User: Target, N-acetylmuramoyl-L-alanine amidase from Bacteria: MNKITIHSSATPASMDIGAKHIRQWHMAKGWHDIGYHWVIQRDGTLEKGRSTTLPGAHVKGHNRDNIGICLIGGMNAQHQPENNFTPAQMHTLQTALLLLTEHHSLGQQDIYAHNELNPNTSCPSFNLKQWLSRTFY
Starting binder, a nanobody: EVQLVESGGGLVQPGGSLRLSCAASGGTIRGYWMGWFRQAPGKEREFVAAILPVTGITAYADSVKGRFTISADNSKNTAYLQMNSLKPEDTAVYYCAKFDGELKADWGQGTLVTVSS

In silico complex, binder last:
């Protein structure tokens, strides 16, 4: 694994879903499985998605050797992008990134927001680089 | 291109029932979430329920669980919201939405539900 990419589900904060819902959503599009490797629910629960031994389906042209992590939320009541992730979700993300970067010998420079790899999206609806700098020094 | 038309709103007494419909045209509901949102006077729009019509999987806001049921009829390209045990706090304009997480939602015009004696 050479990259970790952070996504949002682009769903309202009050829409309480997880990996099961996203798996069915992606399979309804014709995919074989959920496109993300990990999902972080609104309450901070970390769920396994697609096997990390397989390429994801979360960034066209960048799925090889790229771990996809999805935070549930990222949309406000007017269905516009918003950083509405819970403190529990952000704590889980920090812990997951510490473990994954250690396991795969990665640094902060290997962690990407979806919109850094695809400029046509506002995903994940928050400034990842700013968050990383405050969280990891 | 996609148009959503809500219907079935009205005045109903507390404890009553009402069924809302959302007919989609200009595009299939396959592969999309169909959802209901509501906006009470002076409040922000809030999520009520969603369904993925091709599979029947659903999600509900806690405030409506056990009272409301979302469903879809794929042959009619239509989503429904069955509202039972209605309370005055359910009074709102109810909006249908179609969304997939990568695109803007398509919204209907809304249908007014008033729960009052």
């Amino acid at each position: 694994m050479n990259k970790i990419t952070i996504h949002s589900s682009a769903t309202p904060a009050s829409m309480d879903i997880g990996a099961k819902h996203i798996r069915q959503w992606h399979m309804a599009k014709g995919w074989h499985d959920i496109g993300y490797h990990w999902v972080i629910q609104r309450d901070g629960t970390l769920e396994k998605g697609r096997s990390t031994t397989l390429p994801g389906a979360h960034v066209k042209g960048h799925n090889r050797d790229n771990i996809g992590i999805c935070l549930i939320g990222g949309m406000n009541a007017q269905h516009q992008p918003e950083n509405n992730f819970t403190p529990a979700q952000m704590h889980t993300l920090q812990t997951a990134l510490l473990l994954l970067t250690e396991h795969h010998s990665l640094g902060q420079q290997d962690i990407y927001a979806h919109n850094e790899l695809n400029p046509n999206t506002s995903c994940p609806s928050f400034n990842l680089k700013q968050w990383l700098s405050r969280t990891f020094y | 291109e996609v148009q959503l038309v809500e219907s079935g709103g009205g005045l109903v007494q507390p404890g009553g029932s009402l069924r809302l419909s959302c007919a989609a045209s200009g595009g299939t509901i396959r592969g999309y979430w169909m959802g209901w949102f509501r906006q009470a006077p002076g409040k922000e729009r809030e999520f009520v329920a969603a369904i993925l019509p091709v599979t029947g999987i659903t999600a509900y806001a806690d405030s409506v669980k056990g009272r409301f049921t979302i469903s879809a009829d794929n042959s009619k390209n239509t989503a429904y919201l069955q509202m039972n045990s209605l309370k005055p706090e359910d009074t709102a304009v109810y909006y249908c939405a179609k969304f997939d997480g990568e695109l803007k939602a398509d919204w209907g015009q809304g249908t007014l539900v008033t729960v009052s004696s």
Where does this nanobody sit on the target?

Reply: It sits across a helix carrying target residues Lys20, His21, Gln24, Trp25, Ala28 and Lys29, and the loops beside it, including Pro12, Ser14, Met15 and His79. The binder's Trp33 in CDR1 lies against Met15, His21 and Trp25. In CDR2, Leu52 covers Gln24 and Trp25, while Ile57 covers Lys20, His21 and Gln24. In CDR3, Phe99 meets Met15 and His79. Framework residues Phe37, Phe47 and Trp107 add contacts at the loops. Numbers count straight along each chain, not by an antibody scheme. The structures and binding effects discussed here are computed; plausible as they are, none has been measured.

User: Take W33R + G101F + L103V. Trp33 is central in CDR1; Gly101 and Leu103 are in CDR3, with only marginal contacts. What happens?

Reply: This mutant is predicted to bind far worse, so the starting design remains the baseline. Trp33 covers target Met15, His21 and Trp25, and the model finds no reliable placement for Arg33 or the other new residues. One possible reason is that Arg swaps a broad aromatic surface for a charged chain, though three substitutions changed together.

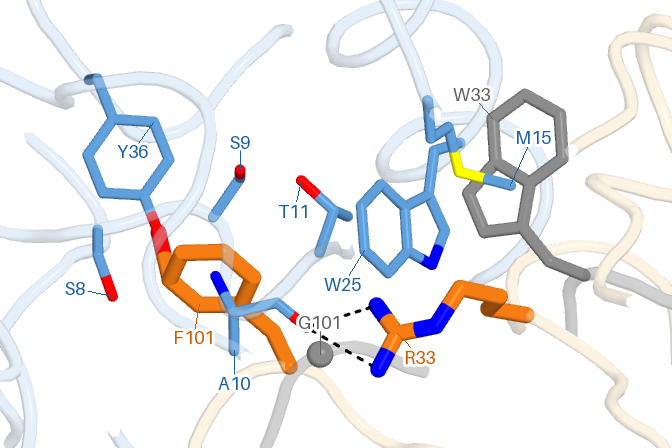
Close-up of W33R and G101F, old side chains gray, new ones orange and target residues blue, including Met15, Trp25 and Tyr36. Only one of the repeated predictions is pictured each time, with dashes for its possible hydrogen bonds; the text counts only contacts that most of the models share.

User: What about W33L + A59N, which puts a smaller greasy residue at 33 and a polar one at CDR2 position 59, near target Ile17?

Reply: Predicted affinity falls sharply, and the baseline stands. Leu33 is still nonpolar, but it is smaller than Trp and has no ring to set against Met15, His21 and Trp25. That may contribute; Asn59 could matter too, and without a dependable modelled pose the two can't be separated.

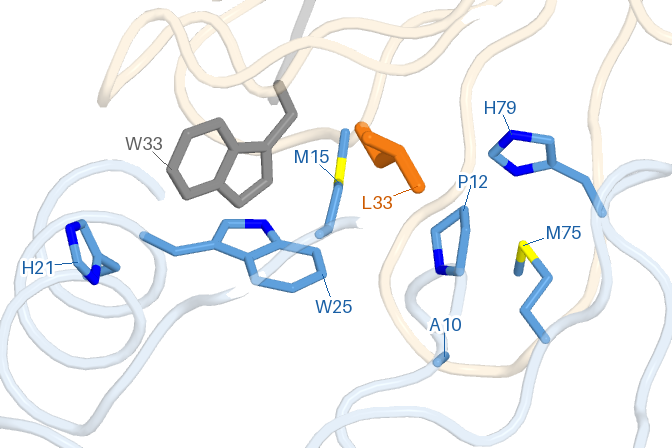
Close-up of W33L, with target residues including Met15, His21 and Trp25.

User: Now I57Q + D100K + A105T. Ile57 rests on the helix, Asp100 is near target Trp25 and Lys29, and Ala105 touches His79.

Reply: The mutant is far less likely to bind, by the model, and the baseline is unchanged. Its interface can't be placed with confidence, so the new contacts are unknown. A likely contributor is charge: Lys100 brings a positive group towards the target's own positive Lys29. Gln57 also puts a polar group where Ile57 offered a nonpolar one, so the blame can't be assigned.

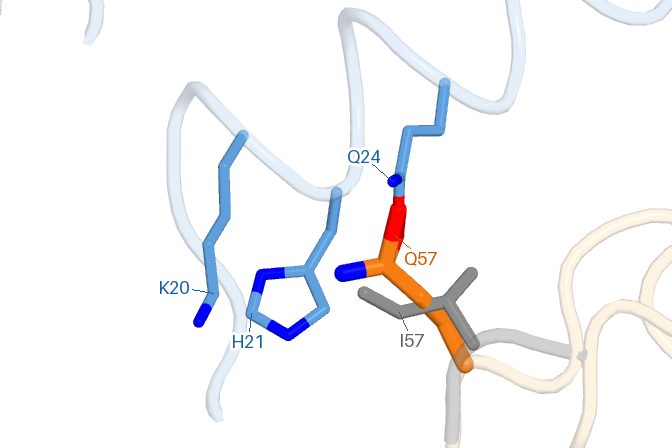
Close-up of I57Q, with target residues Lys20, His21 and Gln24.

User: And G31Q + W33F + L52N? That keeps an aromatic ring at 33, makes 52 polar, and enlarges Gly31 near target Trp25, Ala28 and Lys29.

Reply: These substitutions are predicted to impair binding severely; the baseline is kept. Leu52 had been covering target Gln24 and Trp25, and Asn is a poorer match for Trp25's nonpolar surface, which may be part of the cause. Phe33 keeps a ring but is smaller than Trp. No trustworthy docked arrangement emerges to tell the three apart.

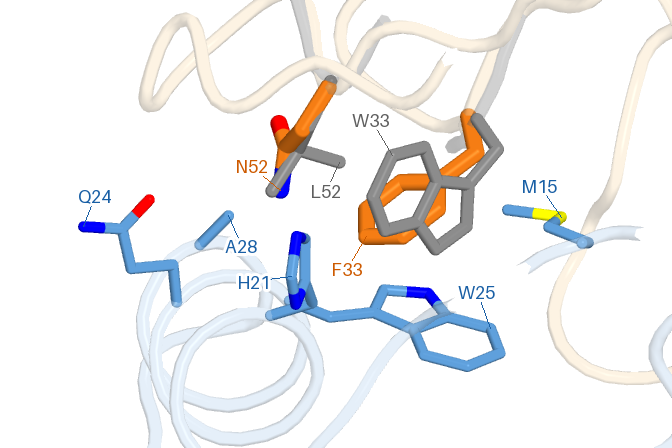
Close-up of W33F and L52N, the variant laid onto the earlier design's pose, with target residues including Met15, His21 and Trp25.

User: Try L52I + G101P + K104R. Ile is close kin to Leu, Arg keeps the charge of Lys104, and Pro replaces Gly101 near target Ser9, Ala10 and Trp25.

Reply: Predicted affinity falls by a large margin, and the baseline holds. Lys104 had no lasting target contact to lose, and Ile52 is as nonpolar as Leu52. The known contacts don't explain the size of the drop, and the model offers no firm pose for the mutant.

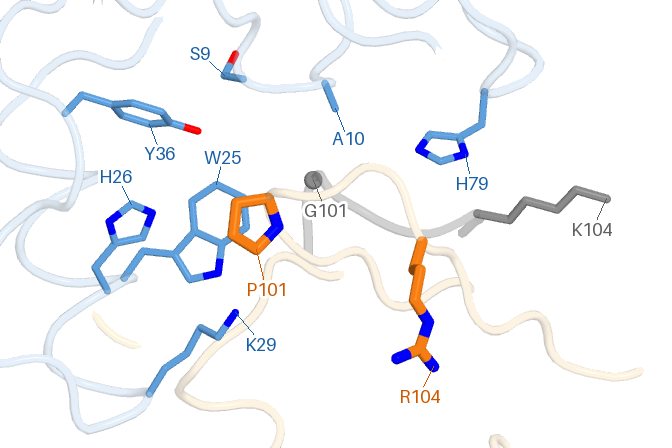
Close-up of G101P and K104R, with target residues including Ala10, Trp25 and His79.

User: What does T55N + F99I do? Thr55 is at the edge of CDR2 near target Gln24; Phe99 is the CDR3 ring against Met15 and His79.

Reply: It is predicted to bind far worse, leaving the baseline in place. Ile99 is nonpolar but not aromatic, so it probably can't cover Met15 and His79 as Phe99 did. Asn55 changed at the same time, and its share is unknown because the new interface is unresolved.

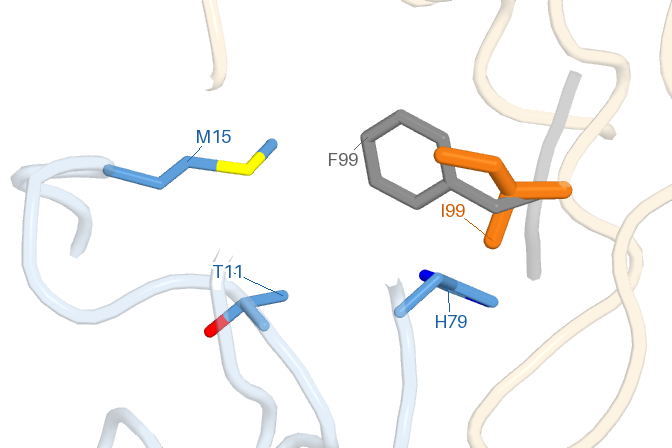
Close-up of F99I, with target residues Thr11, Met15 and His79.

User: Next is G31T + G101D + K104N: a small polar residue in CDR1, a negative charge at 101, and a positive charge removed at 104.

Reply: Binding is predicted to diminish greatly, so the baseline does not move. Gly31 and Gly101 made only slight contacts, and Lys104 made no steady one. Nothing in them accounts for so large a loss, and the mutant's own contacts are too uncertain to help.

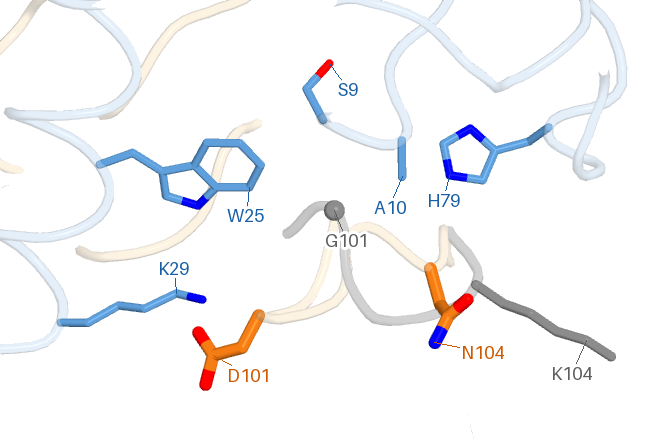
Close-up of G101D and K104N, the variant laid onto the earlier design's pose, with target residues including Trp25, Lys29 and His79.

User: Then T55S + F99W + G101D, which uses Asp101 again but with a larger aromatic at 99 and a slightly smaller hydroxyl residue at 55?

Reply: This mutant is predicted to bind better and becomes the new baseline. Trp99's side chain hydrogen-bonds to the backbone of target Ala10 and lies against Met75 and His79. Asp101 now rests on Trp25 and hydrogen-bonds to Tyr36, while Ser55 stays at the margin of Gln24. The gain plausibly reflects Trp's larger, still aromatic surface together with the new polar contacts, but the substitutions were not tested singly. Asp101 is evidently compatible with a good design in this setting.

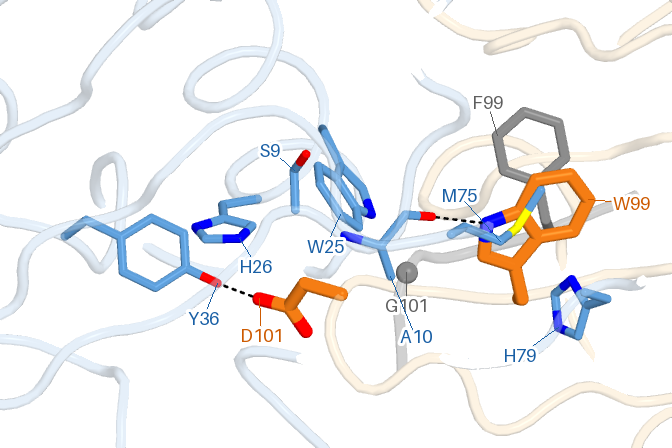
Close-up of G101D and F99W, with target residues including Ala10, Trp25, Tyr36 and His79.

User: On that baseline, Y32H + L52W. Tyr32 lies near target Trp25, and Leu52 packs against it.

Reply: Predicted affinity drops heavily, and the baseline is retained. Trp52 is much larger than Leu52, and the space beside Trp25 may not accommodate it. His32 is a second suspect, and no reliable pose is available to decide between them.

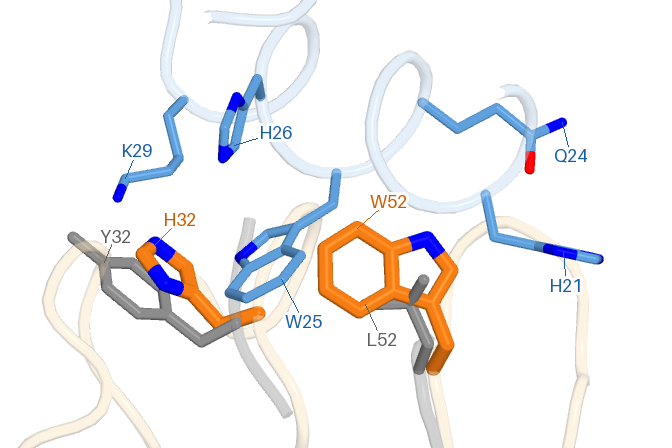
Close-up of L52W and Y32H, the variant laid onto the earlier design's pose, with target residues including His21, Gln24 and Trp25.

User: How about I57V + A59R + D101S? Ile57 now contacts target Ile17 and His21, Ala59 sits on Met15, and Asp101 bonds to Tyr36.

Reply: The model makes this mutant far less likely to bind; the baseline stays. Ser101 is shorter than Asp and uncharged, so it may not maintain the contacts with Trp25 and Tyr36. Val57 is also smaller than Ile, and Arg59 adds bulk and charge near Met15. With the new interface unsettled, none can be singled out.

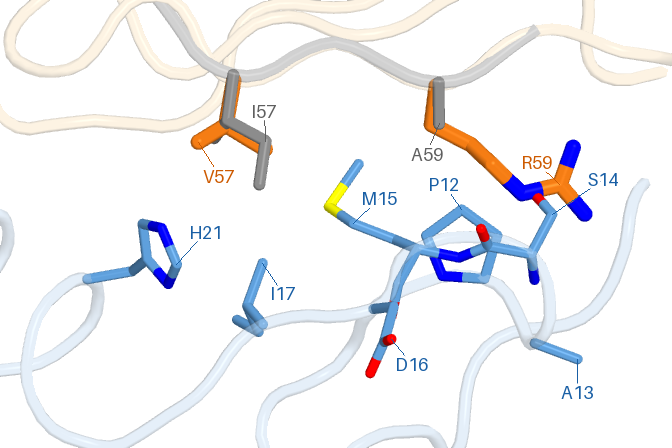
Close-up of A59R and I57V, the variant laid onto the earlier design's pose, with target residues including Met15, Ile17 and His21.

User: And A50V + S55K + A105T, at positions near target Met15, Gln24 and His79?

Reply: It is predicted to bind worse, though not drastically, and the baseline is kept. Surprisingly, the contacts look fuller: Val50 reaches Pro12 and Met15, Lys55 lies on Gln24, and Thr105 hydrogen-bonds to His79 while still packing there. The contacts therefore don't explain the loss; more of them does not guarantee a better prediction.

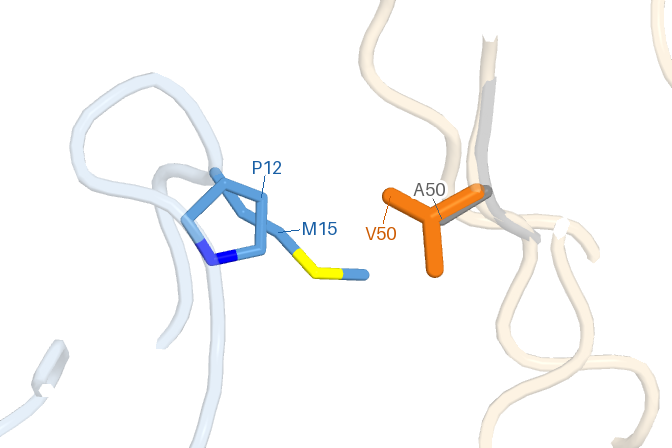
Close-up of A50V, with target residues Pro12 and Met15.

User: R30S + T58H next. Arg30 only grazes target Ala28, and Thr58 in CDR2 has no steady contact.

Reply: These substitutions are predicted to boost binding by a large margin, giving a new baseline. Ser30 gives up the marginal contact with Ala28. Residue 58 gains a hydrogen bond to target His21, but through its backbone, not the new His side chain. Contacts from Ala59 to Met15 and Leu103 to Pro81 weaken. The new bond may help, yet it hardly accounts for the whole gain, and the two substitutions remain unseparated.

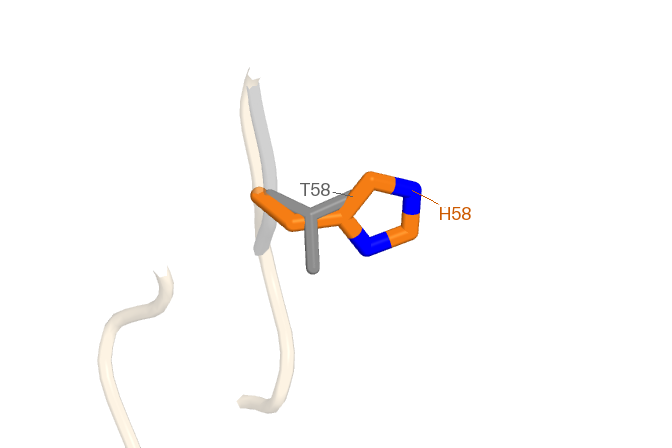
Close-up of T58H, the old binder laid onto the new pose, with no target residue close enough to be drawn.

User: Now A59G + D100L. Asp100 forms a salt bridge with target Lys29, and Ala59 lies near Met15, Asp16 and Ile17.

Reply: Predicted affinity falls steeply, so the baseline remains. Leu100 loses the salt bridge and packs on Trp25 instead; Gly59 keeps only a light touch on Met15. Elsewhere, Trp33 leaves His21, Phe37 leaves Pro12 and Arg45 leaves Ala77. Losing the charge pairing is one plausible cost, but the wider shift and the paired substitutions prevent a firm assignment.

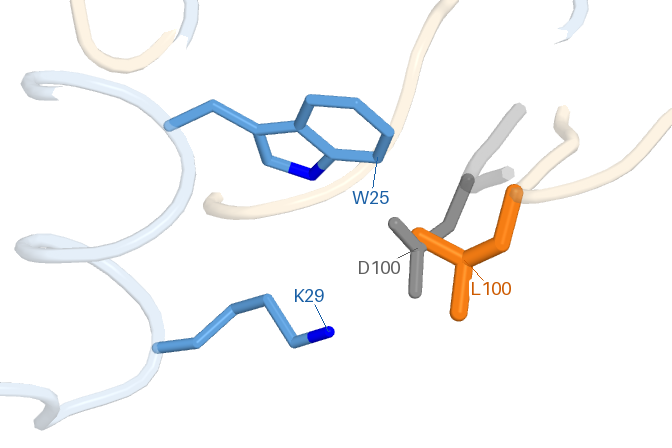
Close-up of D100L, with target residues Trp25 and Lys29.

User: What of L52I + S55P + E102Y? Leu52 and Ser55 face Gln24, and Glu102 hydrogen-bonds to target Thr121.

Reply: Binding is predicted to be much impaired, and the baseline is unchanged. Tyr102 replaces a charged side chain with a bulky aromatic one, which may disturb the contact with Thr121. Ile52 and Pro55 changed too, and the model gives no settled interface from which to apportion the loss.

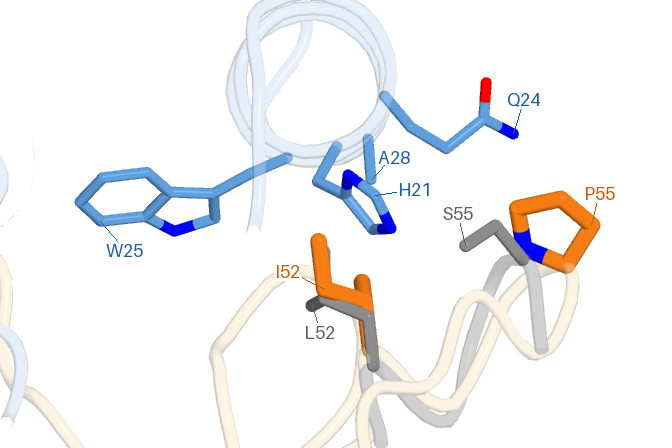
Close-up of L52I and S55P, with target residues including His21, Gln24 and Trp25.

User: S55T + I57L looks gentler: both residues keep their general character.

Reply: Even so, the mutant is predicted to bind far worse, and the baseline stands. Thr55 packs on Gln24 and adds a hydrogen bond to it; Leu57 still covers Lys20, His21 and Gln24. The visible loss is His58's backbone hydrogen bond to His21. That may matter, but the contacts don't fully explain such a large fall.

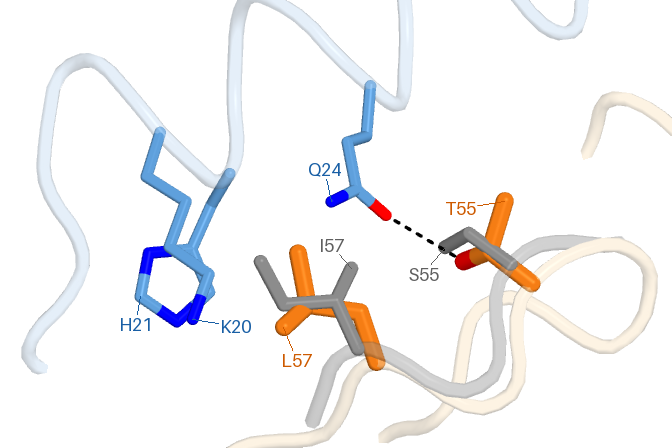
Close-up of I57L and S55T, with target residues Lys20, His21 and Gln24.

User: Consider L52V + A59W + K104Q: a trimmed residue at 52, a large aromatic at 59, and a neutral one at 104 near His79.

Reply: Predicted affinity is essentially unchanged, so the baseline is not replaced. Trp59's side chain hydrogen-bonds to the backbone of target Ser14 and packs on Met15, Asp16, Ile17 and His21. Against that, Val52 keeps Trp25 but loses Gln24, Trp33 loses His21, Phe47 loses Ser14 and Ile57 loses Lys20. The gains and losses may roughly offset each other.

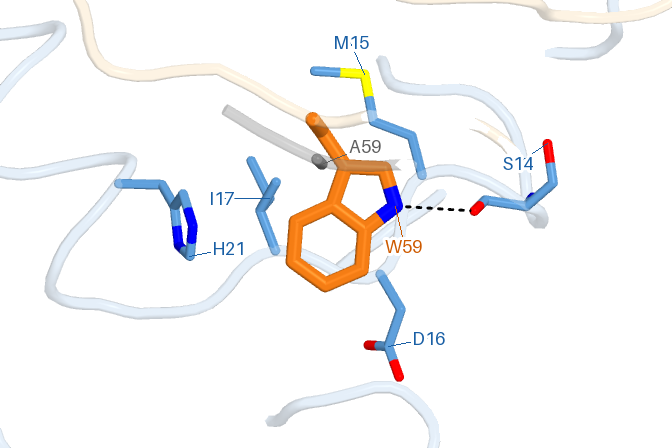
Close-up of A59W, with target residues including Ser14, Met15, Ile17 and His21.

User: And D100W + L103K? That gives up the salt bridge to Lys29 for an aromatic, and adds a positive charge near His79.

Reply: The mutant is predicted to bind better and becomes the baseline. Trp100 packs on target Lys29, and its backbone hydrogen-bonds to Trp25. Lys103 lightly meets His79 and Asn120, while Trp33 loses His21. Trp's broad surface may compensate for the lost charge pairing, though Lys103 could share the credit.

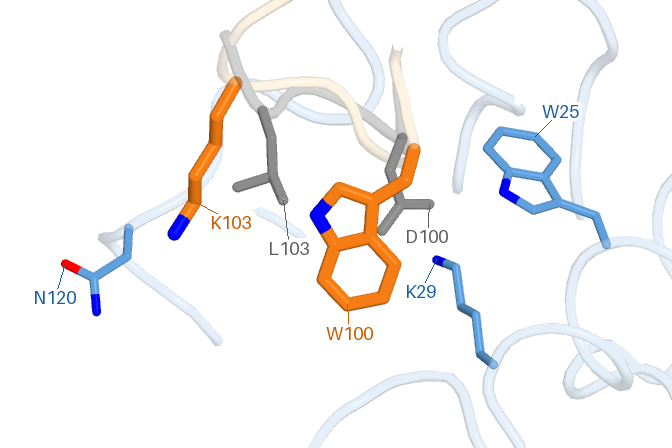
Close-up of D100W and L103K, with target residues Trp25, Lys29 and Asn120.

User: Which design is best overall, and what does this target want from a binder?

Reply: The best is the last baseline, carrying R30S, T55S, T58H, F99W, D100W, G101D and L103K. It is predicted to bind far better than the starting design.
Final sequence: EVQLVESGGGLVQPGGSLRLSCAASGGTISGYWMGWFRQAPGKEREFVAAILPVSGIHAYADSVKGRFTISADNSKNTAYLQMNSLKPEDTAVYYCAKWWDEKKADWGQGTLVTVSS

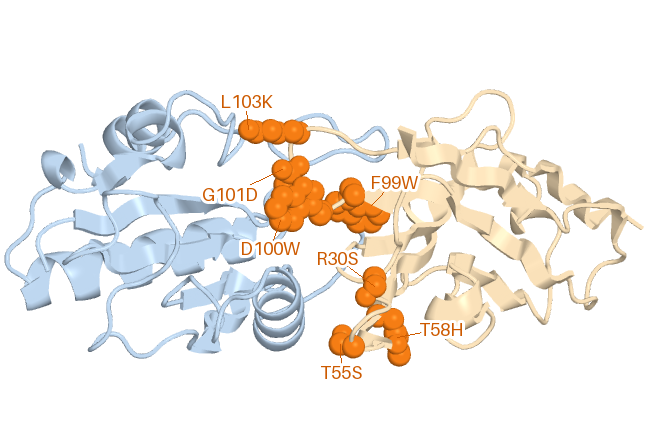
The whole final complex, target pale blue and binder pale orange, with side chains that differ from the start as orange spheres.

The predictions favor a broad nonpolar and aromatic core with selected polar contacts around it. Keep Trp33 against target Met15 and Trp25: mutants with Arg, Leu or Phe there all fare far worse, though always alongside other changes. Position 99 favors a large aromatic, with Trp in the improved design and Ile in a failed one.

In CDR2, Leu52 suits Gln24 and Trp25. Asn, Ile and Trp appear only in much weaker mutants, while Val appears in a neutral one. Keep Ile57 over the helix, since even Val and Leu accompany large losses. Ser55 is the best-supported choice beside Gln24, and His58 is worth keeping, although its benefit is not isolated from Ser30. At 59, Ala works and Trp seems tolerable; Gly, Asn and Arg occur in poor mutants.

In CDR3, Trp100 is favored near Trp25 and Lys29, while Lys100 risks charge repulsion. Asp101 and Glu102 are worth retaining: in the final model their backbones bond to His79, and Glu102 also bonds to Thr121. Asp101 did appear in one failed combination, so its value depends on context. Leave Ala105 small, as both mutants with Thr there are predicted to be weaker. Above all, avoid judging a substitution by contact number or chemical similarity alone; here, both can mislead.